# Substitutions in a minibinder against a Roadblock/LAMTOR2 domain-containing protein

The target is a Roadblock/LAMTOR2 domain-containing protein.

Target sequence: MIQSILVCDSQGYPFYSKTMDPKLGELDPTIFSGLISAIGLIGKQLFKEDIAKISYGEAYEIVIITKELFGDDKLIYFVFIIEGDVDLKLMKQISTNIFIETKHVLKDPSAAKIDIKTKLDKLLSNLG

Starting binder sequence: SRELVRVPGEDEPRELDLLREQPVPSIPDDVAVRVLLELESGNKYVVAFDRGRASVYELERRQ

Predicted starting complex, target first:
């Protein structure tokens, strides 16, 4: 079950943050995106590959799906906090759909935040 | 070098190889957290963030 979603870039800029589970508390999107971007950079620089999952010993897993924004050397991270079984196919579908629909504005952070929020909120309201 | 590291989700510390230590300016100096990373390959690492630095330890390599 998806409990939280973050969309951020490789510089640590948060485009979108939503928490569905109050038990997670309020995650500071700026701190969280900073951690994600640092981890993603370590993956690319040290291991030359994308990070797939992060865990910190709780019942939750953090799944990261990485998209490359060509022309800017920028990576976009779709980050999902999951409790229970991981539906990787669903998370990849959400990430790809949102990325394709918004990539033309991702170079303008203010416009990207609005566009991602509109489309992702709608997509999530349709999930049962 | 090998260090004694607390691994998220495990009760006992483990001896792990320190692979890399690097600055992480995107994270405030007062944030301290350890995470378990899994790469697309299935390889696993522990990353300890503390005082604006990240220490990366090898945990498990898929063959």
């Amino acid at each position: 079950m998806i409990q939280s979603i973050l969309v951020c870039d490789s510089q640590g800029y948060p485009f979108y943050s939503k928490t569905m589970d109050p038990k997670l508390g309020e995650l500071d999107p700026t701190i969280f995106s900073g951690l994600i971007s640092a981890i993603g950079l370590i993956g690319k620089q040290l291991f030359k590959e994308d990070i797939a999952k992060i865990s910190y010993g709780e019942a939750y897993e953090i799944v990261i799906i990485t998209k490359e924004l060509f022309g800017d050397d920028k990576l976009i991270y779709f980050v999902f906090i999951i409790e229970g079984d991981v539906d990787l196919k669903l998370m990849k579908q959400i990430s790809t759909n949102i990325f394709i629909e918004t990539k033309h504005v991702l170079k303008d952070p203010s416009a990207a935040k609005i566009d991602i929020k509109t489309k992702l909120d709608k997509l999530l309201s349709n999930l049962g | 070098s090998r260090e004694l590291v607390r691994v998220p989700g495990e009760d006992e510390p483990r001896e792990l190889d320190l692979l890399r230590e690097q600055p992480v300016p995107s994270i405030p100096d007062d944030v301290a957290v350890r995470v378990l990373l899994e790469l697309e390959s299935g390889n696993k690492y522990v990353v300890a963030f503390d005082r604006g630095r990240a220490s990366v330890y090898e945990l498990e390599r898929r063959q």

All structures and binding outcomes described here are computed, and none has been measured.

Step 1. L37Q replaces a leucine in strand 4 of the starting binder that rests against target I39 and I54. Per the model, the substitution probably impairs recognition of the target severely, and it is dropped. The variant has no reliable bound structure. A polar amide is likely a poor partner for two isoleucines, which cannot satisfy its hydrogen bonds.

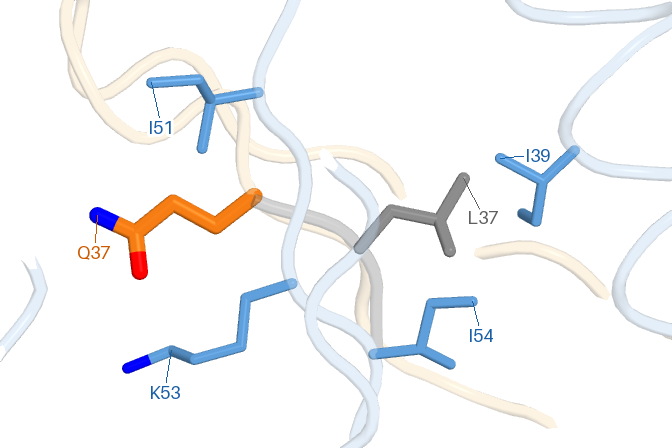
L37Q with target I39, I51, K53 and I54; close-ups show the old side chain in gray, the new one in orange and target residues in blue. In every panel, a dashed line is a polar contact in that particular model; the text follows the consensus of the predictions, so the two can differ.

Step 2. L36I alters the neighboring binder residue, whose backbone hydrogen-bonds to that of target S55. As a result of the substitution, predicted affinity increases, and the variant becomes the best design so far. The backbone bond persists, while binder I27 loses contact with target G34. The contacts do not explain the gain, although β-branched isoleucine favors extended conformations and may steady the paired strand.

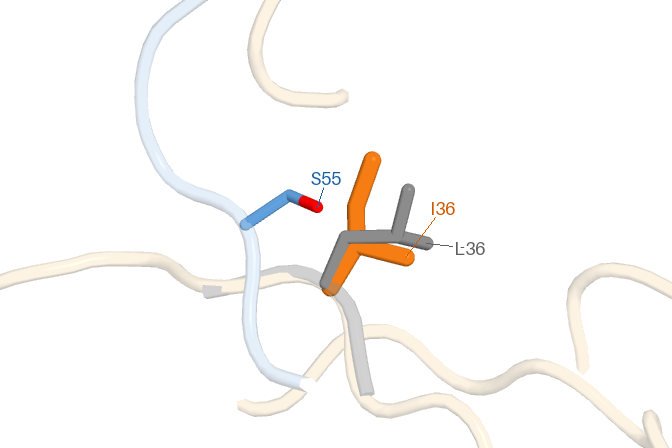
L36I beside target S55.

Step 3. V33I enlarges a strand 4 residue of the binder that only grazes target L35. With V33I, the modelled hold on the target is essentially unchanged from the best design so far, and valine stays. The isoleucine makes no lasting target contact, so its extra carbon apparently adds nothing to the interface.

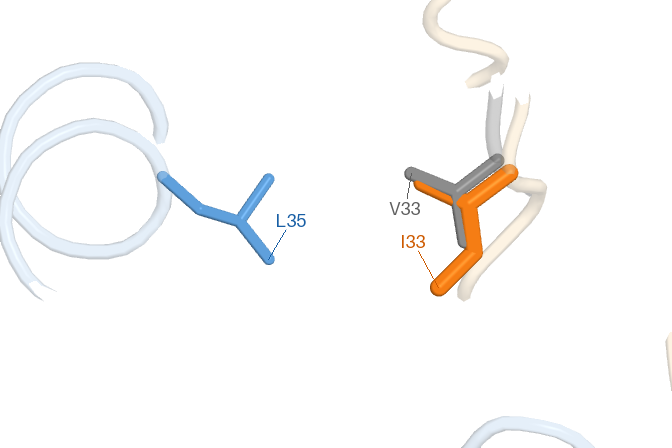
V33I near target L35.

Step 4. L39I moves the branch point of a binder side chain in strand 4 that lies against target F47, E49 and I51. Per the model, this probably leaves recognition intact, and it is not adopted. The isoleucine keeps F47 and E49 but loses I51. Elsewhere, binder I27 trades target A38 for G34, binder P28 meets target I31, and binder V56 leaves target F47. These gains and losses may roughly cancel.

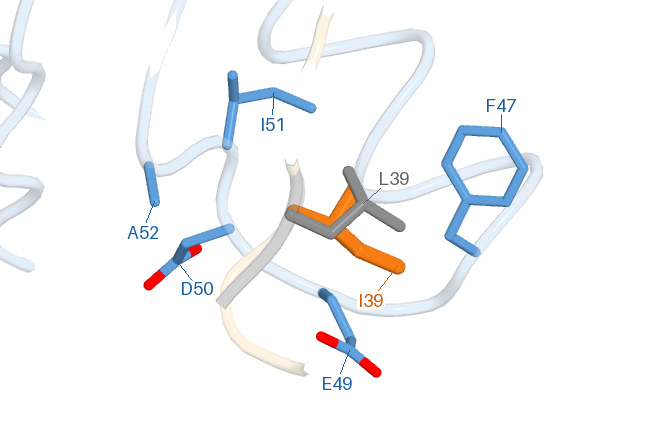
L39I with target F47, E49, D50, I51 and A52.

Step 5. L37Y puts an aromatic ring where the binder's leucine meets target I39 and I54. As a result, predicted affinity decreases sharply, and leucine is retained. The binder can no longer be placed on the target with confidence. Taken with L37Q, this suggests a site that needs a nonpolar side chain of about leucine's size and shape.

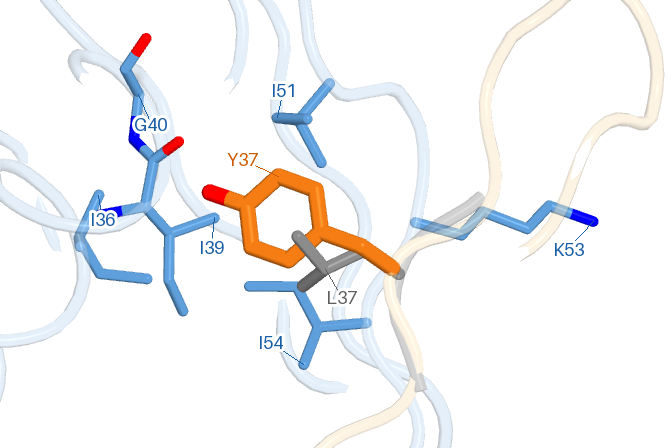
L37Y laid onto the earlier design's pose, with target I36, I39, G40, I51, K53 and I54.

Step 6. I27V shortens a binder loop residue that touches target helix residues L35 and A38. With I27V, the computed hold on the target tightens, and the substitution is carried forward alongside L36I. Valine keeps only the L35 contact, but binder S26 gains a hydrogen bond to target S37, and binder V31 reaches target L35. The smaller side chain may let the loop settle more comfortably against the helix.

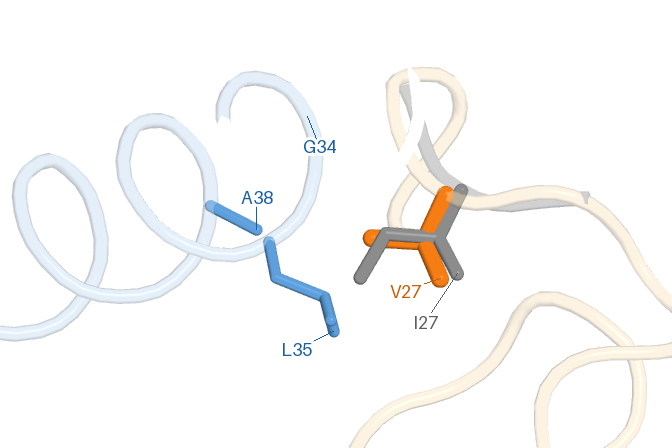
I27V with target G34, L35 and A38.

Step 7. G9S adds a side chain to a binder loop position that has no persistent target contact. Per the model, it probably impairs recognition greatly, so glycine stays. Serine also makes no stable contact. Binder V5 replaces P8 against target Y56, binder Q22 hydrogen-bonds to target Q45, and binder V31 loses target L35. The effect seems indirect: glycine may permit a loop conformation that serine disfavors.

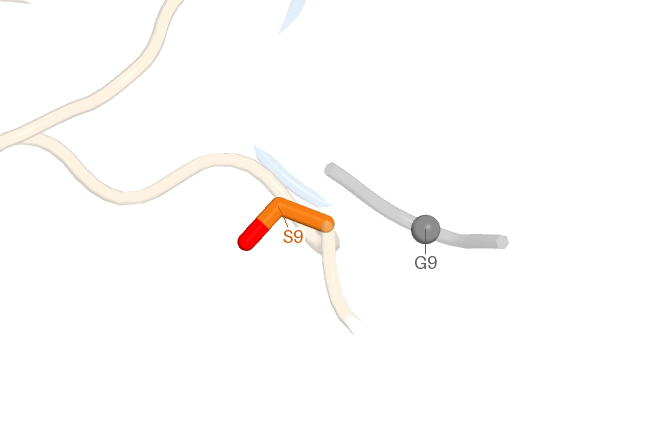
G9S, with the old binder laid onto the new pose and no target residue near enough to draw.

Step 8. L39T places a small hydroxyl-bearing residue where the binder's leucine contacts target F47, E49 and I51. As a result of L39T, predicted affinity increases, and it joins the best design so far. Threonine still touches F47 and E49 and adds a hydrogen bond to E49. It gives up I51, and binder L19 loses a contact with target F47. Because the similarly β-branched isoleucine brings no gain, the new hydrogen bond is a plausible cause.

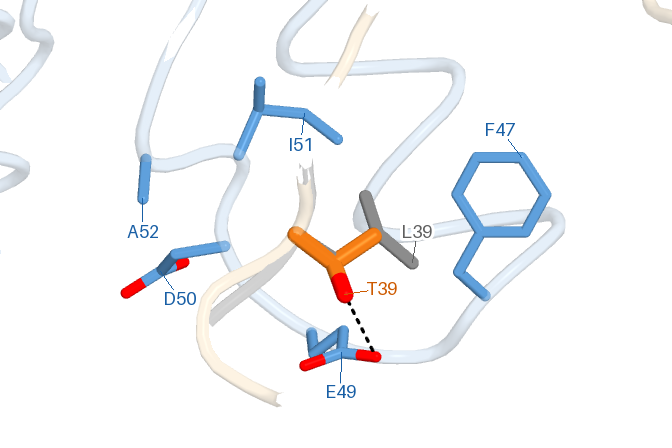
L39T with target F47, E49, D50, I51 and A52.

Step 9. V27W+L37Y introduces two aromatic residues into the binder. V27 touches target L35, and L37 by now contacts target I39, I51 and I54. With the pair, the modelled hold loosens drastically, and neither is kept. No dependable complex emerges. L37Y alone is similarly damaging in step 5 and could account for the result, so the effect of tryptophan remains unknown.

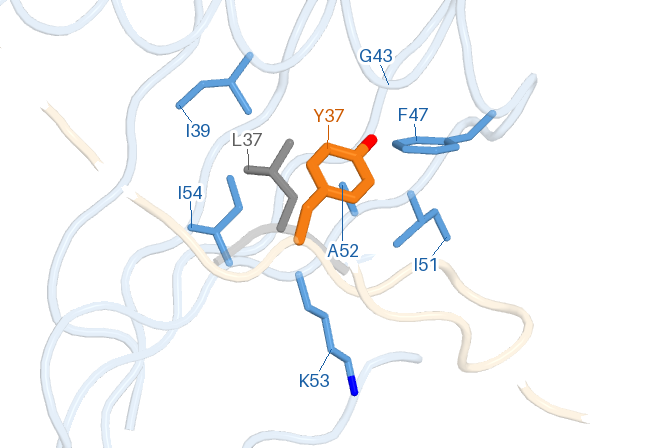
L37Y with target I39, G43, F47, I51, A52, K53 and I54.

Step 10. V33I recurs, now in a binder carrying I27V and L39T, where V33 still only brushes target L35. Per the model, it probably leaves recognition intact, and it is not taken up. Isoleucine makes the same marginal contact, consistent with a position at the edge of the interface.

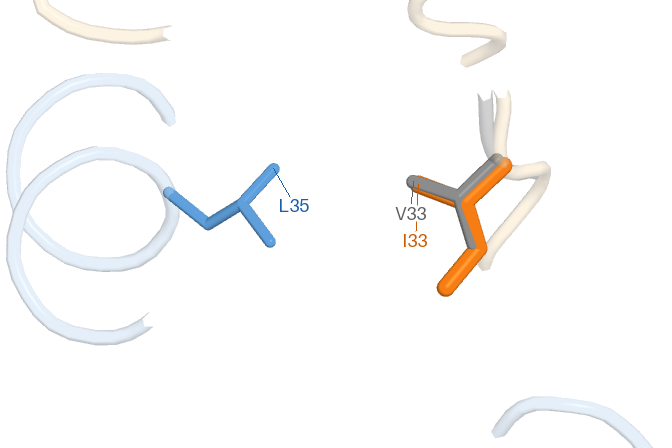
V33I beside target L35.

Step 11. Q22G removes a side chain in binder strand 3 that lightly touches target I42 and Q45. Predicted affinity holds after the substitution, and the best design so far keeps glutamine. Glycine has no steady contact, and the bond from binder S26 to target S37 disappears. Neither that bond nor the glutamine appears to contribute much.

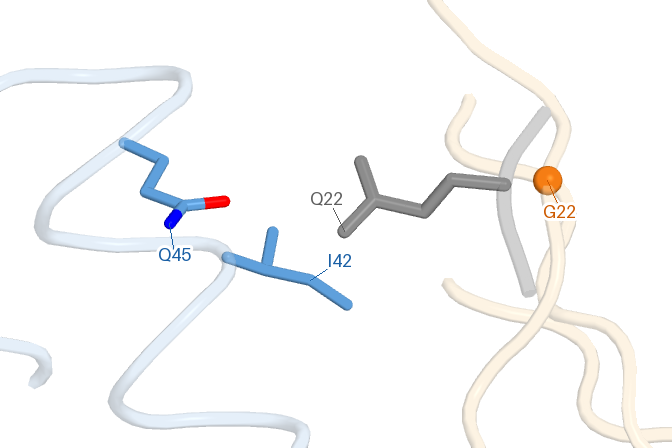
Q22G with target I42 and Q45.

Step 12. I36L+L37M restores leucine at the binder position paired with target S55 and puts methionine at the one facing target I39, I51 and I54. With both, the computed hold loosens greatly, and the pair is discarded. The model finds no trustworthy binding arrangement. Since the starting design docks with leucine at position 36, the longer, more flexible methionine is the likelier cause, although it is not tested alone.

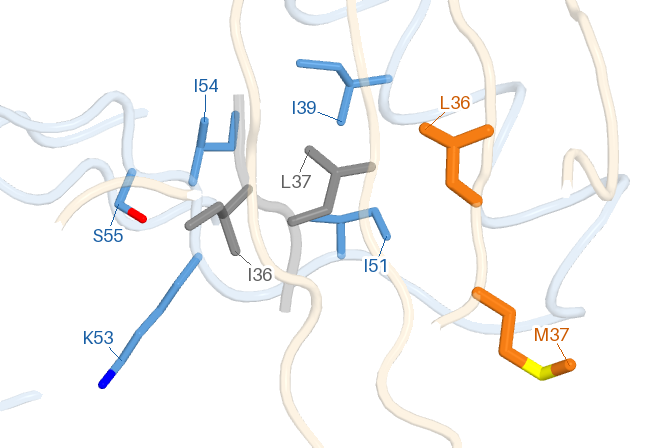
I36L+L37M laid onto the earlier design's pose, with target I39, I51, K53, I54 and S55.

Step 13. T39Y replaces the binder threonine that touches target F47 and hydrogen-bonds to E49. Per the model, it probably impairs recognition severely, and threonine remains. Tyrosine contacts target G43, F47, E49 and A52 but lacks the hydrogen bond. Binder L19 regains target F47, binder E38 forms a salt bridge with target K53, and binder E40 adds a backbone bond to target I51. However, binder P8, S26 and L37 lose target Y56, S37 and I51, respectively. The bulky ring may shift the binder into a poorer fit despite the added contacts.

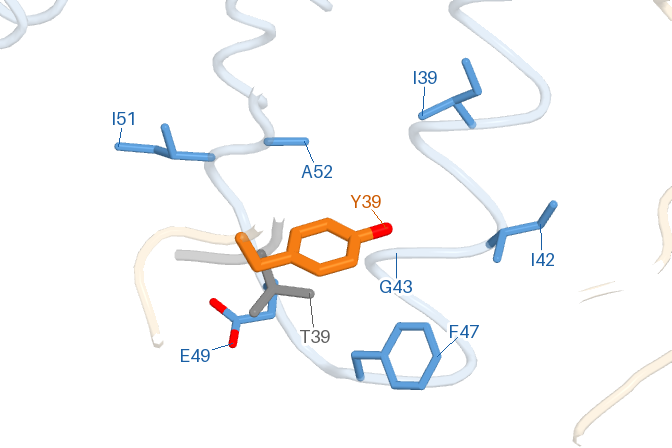
T39Y with target I39, I42, G43, F47, E49, I51 and A52.

Step 14. R20G deletes a side chain in binder strand 3 that leans on target L46. Computed affinity holds at about the same level, and the substitution is not carried forward. Glycine makes no lasting contact, which suggests that the arginine's packing is dispensable.

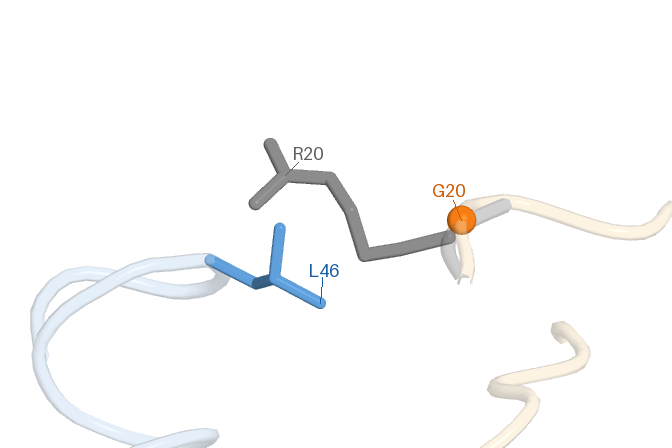
R20G near target L46.

Step 15. R34E+T39L reverses the charge of a binder strand 4 residue that skims target Y56, and replaces the threonine that contacts target F47 and E49. With the pair, the predicted hold loosens, and both are dropped. Glutamate remains a marginal neighbor of Y56, while leucine recovers target I51 but forfeits the hydrogen bond to E49. Losing that bond would fit step 8, though the charge reversal may also contribute.

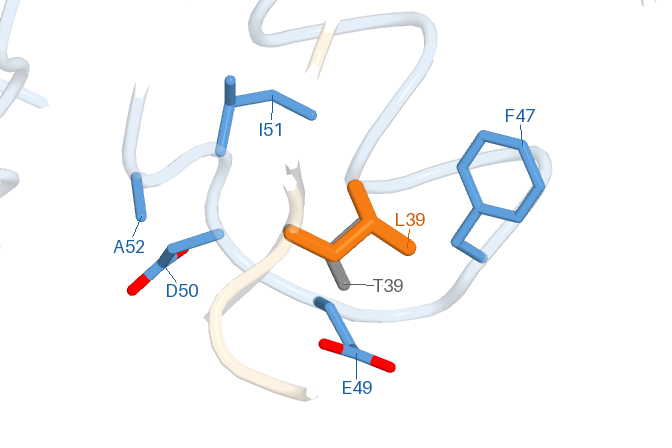
T39L with target F47, E49, D50, I51 and A52.

Step 16. T39R brings a long, positively charged side chain to the binder position against target F47 and E49. Per the model, it probably impairs recognition profoundly, and it is set aside. No bound structure is predicted with confidence. Although arginine could in principle pair with E49, both this result and T39Y suggest that large side chains fit poorly here.

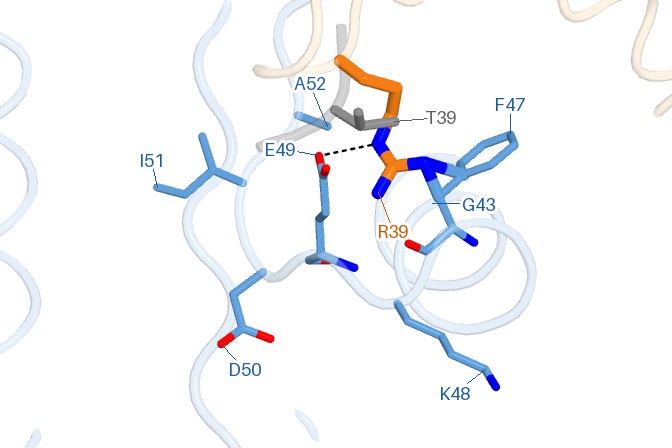
T39R with target G43, F47, K48, E49, D50, I51 and A52.

Step 17. E40I changes a binder loop residue that rests on target D50 and A52 and bonds through its backbone to target E49 and D50. Predicted affinity holds with this substitution, and glutamate is retained. Isoleucine preserves the packing and the D50 bond. The E49 bond is lost, as is that between binder S26 and target S37. The pairing with D50 probably matters more than the side chain's charge.

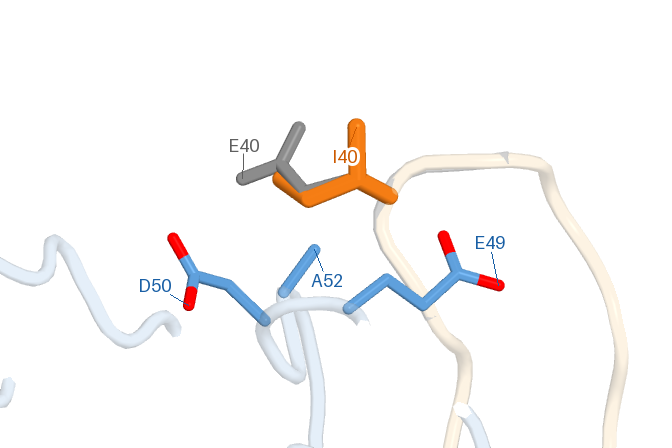
E40I with target E49, D50 and A52.

Step 18. Q22L+Y45V replaces the binder glutamine that just reaches target I42 and Q45, together with a strand 5 tyrosine lying against target F47. With the pair, the modelled hold tightens, and both are kept. Binder L22 now packs against target I42, and binder V45 maintains the F47 contact. Binder N43 also meets F47, and binder V47 and F49 both reach I42, while binder S26 loses its bond to target S37. A more continuous nonpolar surface around I42 may explain the gain, but neither substitution can be credited separately.

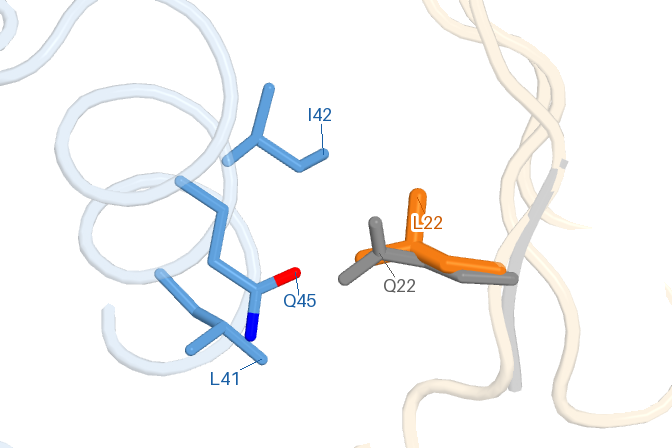
Q22L with target L41, I42 and Q45.

The best design overall comes from step 18 and carries Q22L+I27V+L36I+L39T+Y45V. It is predicted to bind far better than the starting design, and its interface is modelled with confidence.

Final binder sequence: SRELVRVPGEDEPRELDLLRELPVPSVPDDVAVRVILETESGNKVVVAFDRGRASVYELERRQ

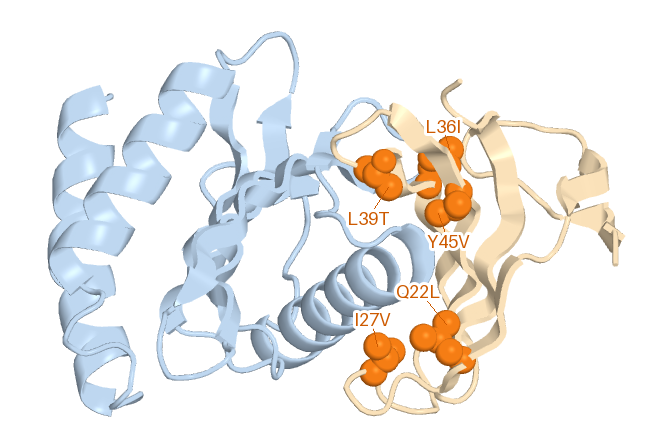
The final complex, with the target in pale blue, the binder in pale orange and side chains that differ from the start as orange spheres.

The predictions favor a binder that pairs its backbone with the target's exposed strand and covers the adjoining helical surface with nonpolar side chains. Binder positions 36, 38 and 40 supply the backbone bonds to target S55, K53, A52 and D50, with isoleucine preferred over leucine at 36. Binder position 37 calls for leucine against target I39, I51 and I54. At binder position 39, the best residue tried is threonine, which is small and hydrogen-bonds to target E49.

On the helical side, the model favors valine over isoleucine at binder position 27, against target L35. It also favors binder L22 and V45 as a pair, with target I42 covered by binder L22, V47, F49 and V56. The substitutions tried at binder positions 20, 33 and 40 make little predicted difference. Those to avoid in the binder are glutamine, tyrosine and probably methionine at 37, bulky tyrosine or arginine at 39, and serine in place of the loop glycine at 9, even though that residue makes no steady contact with the target.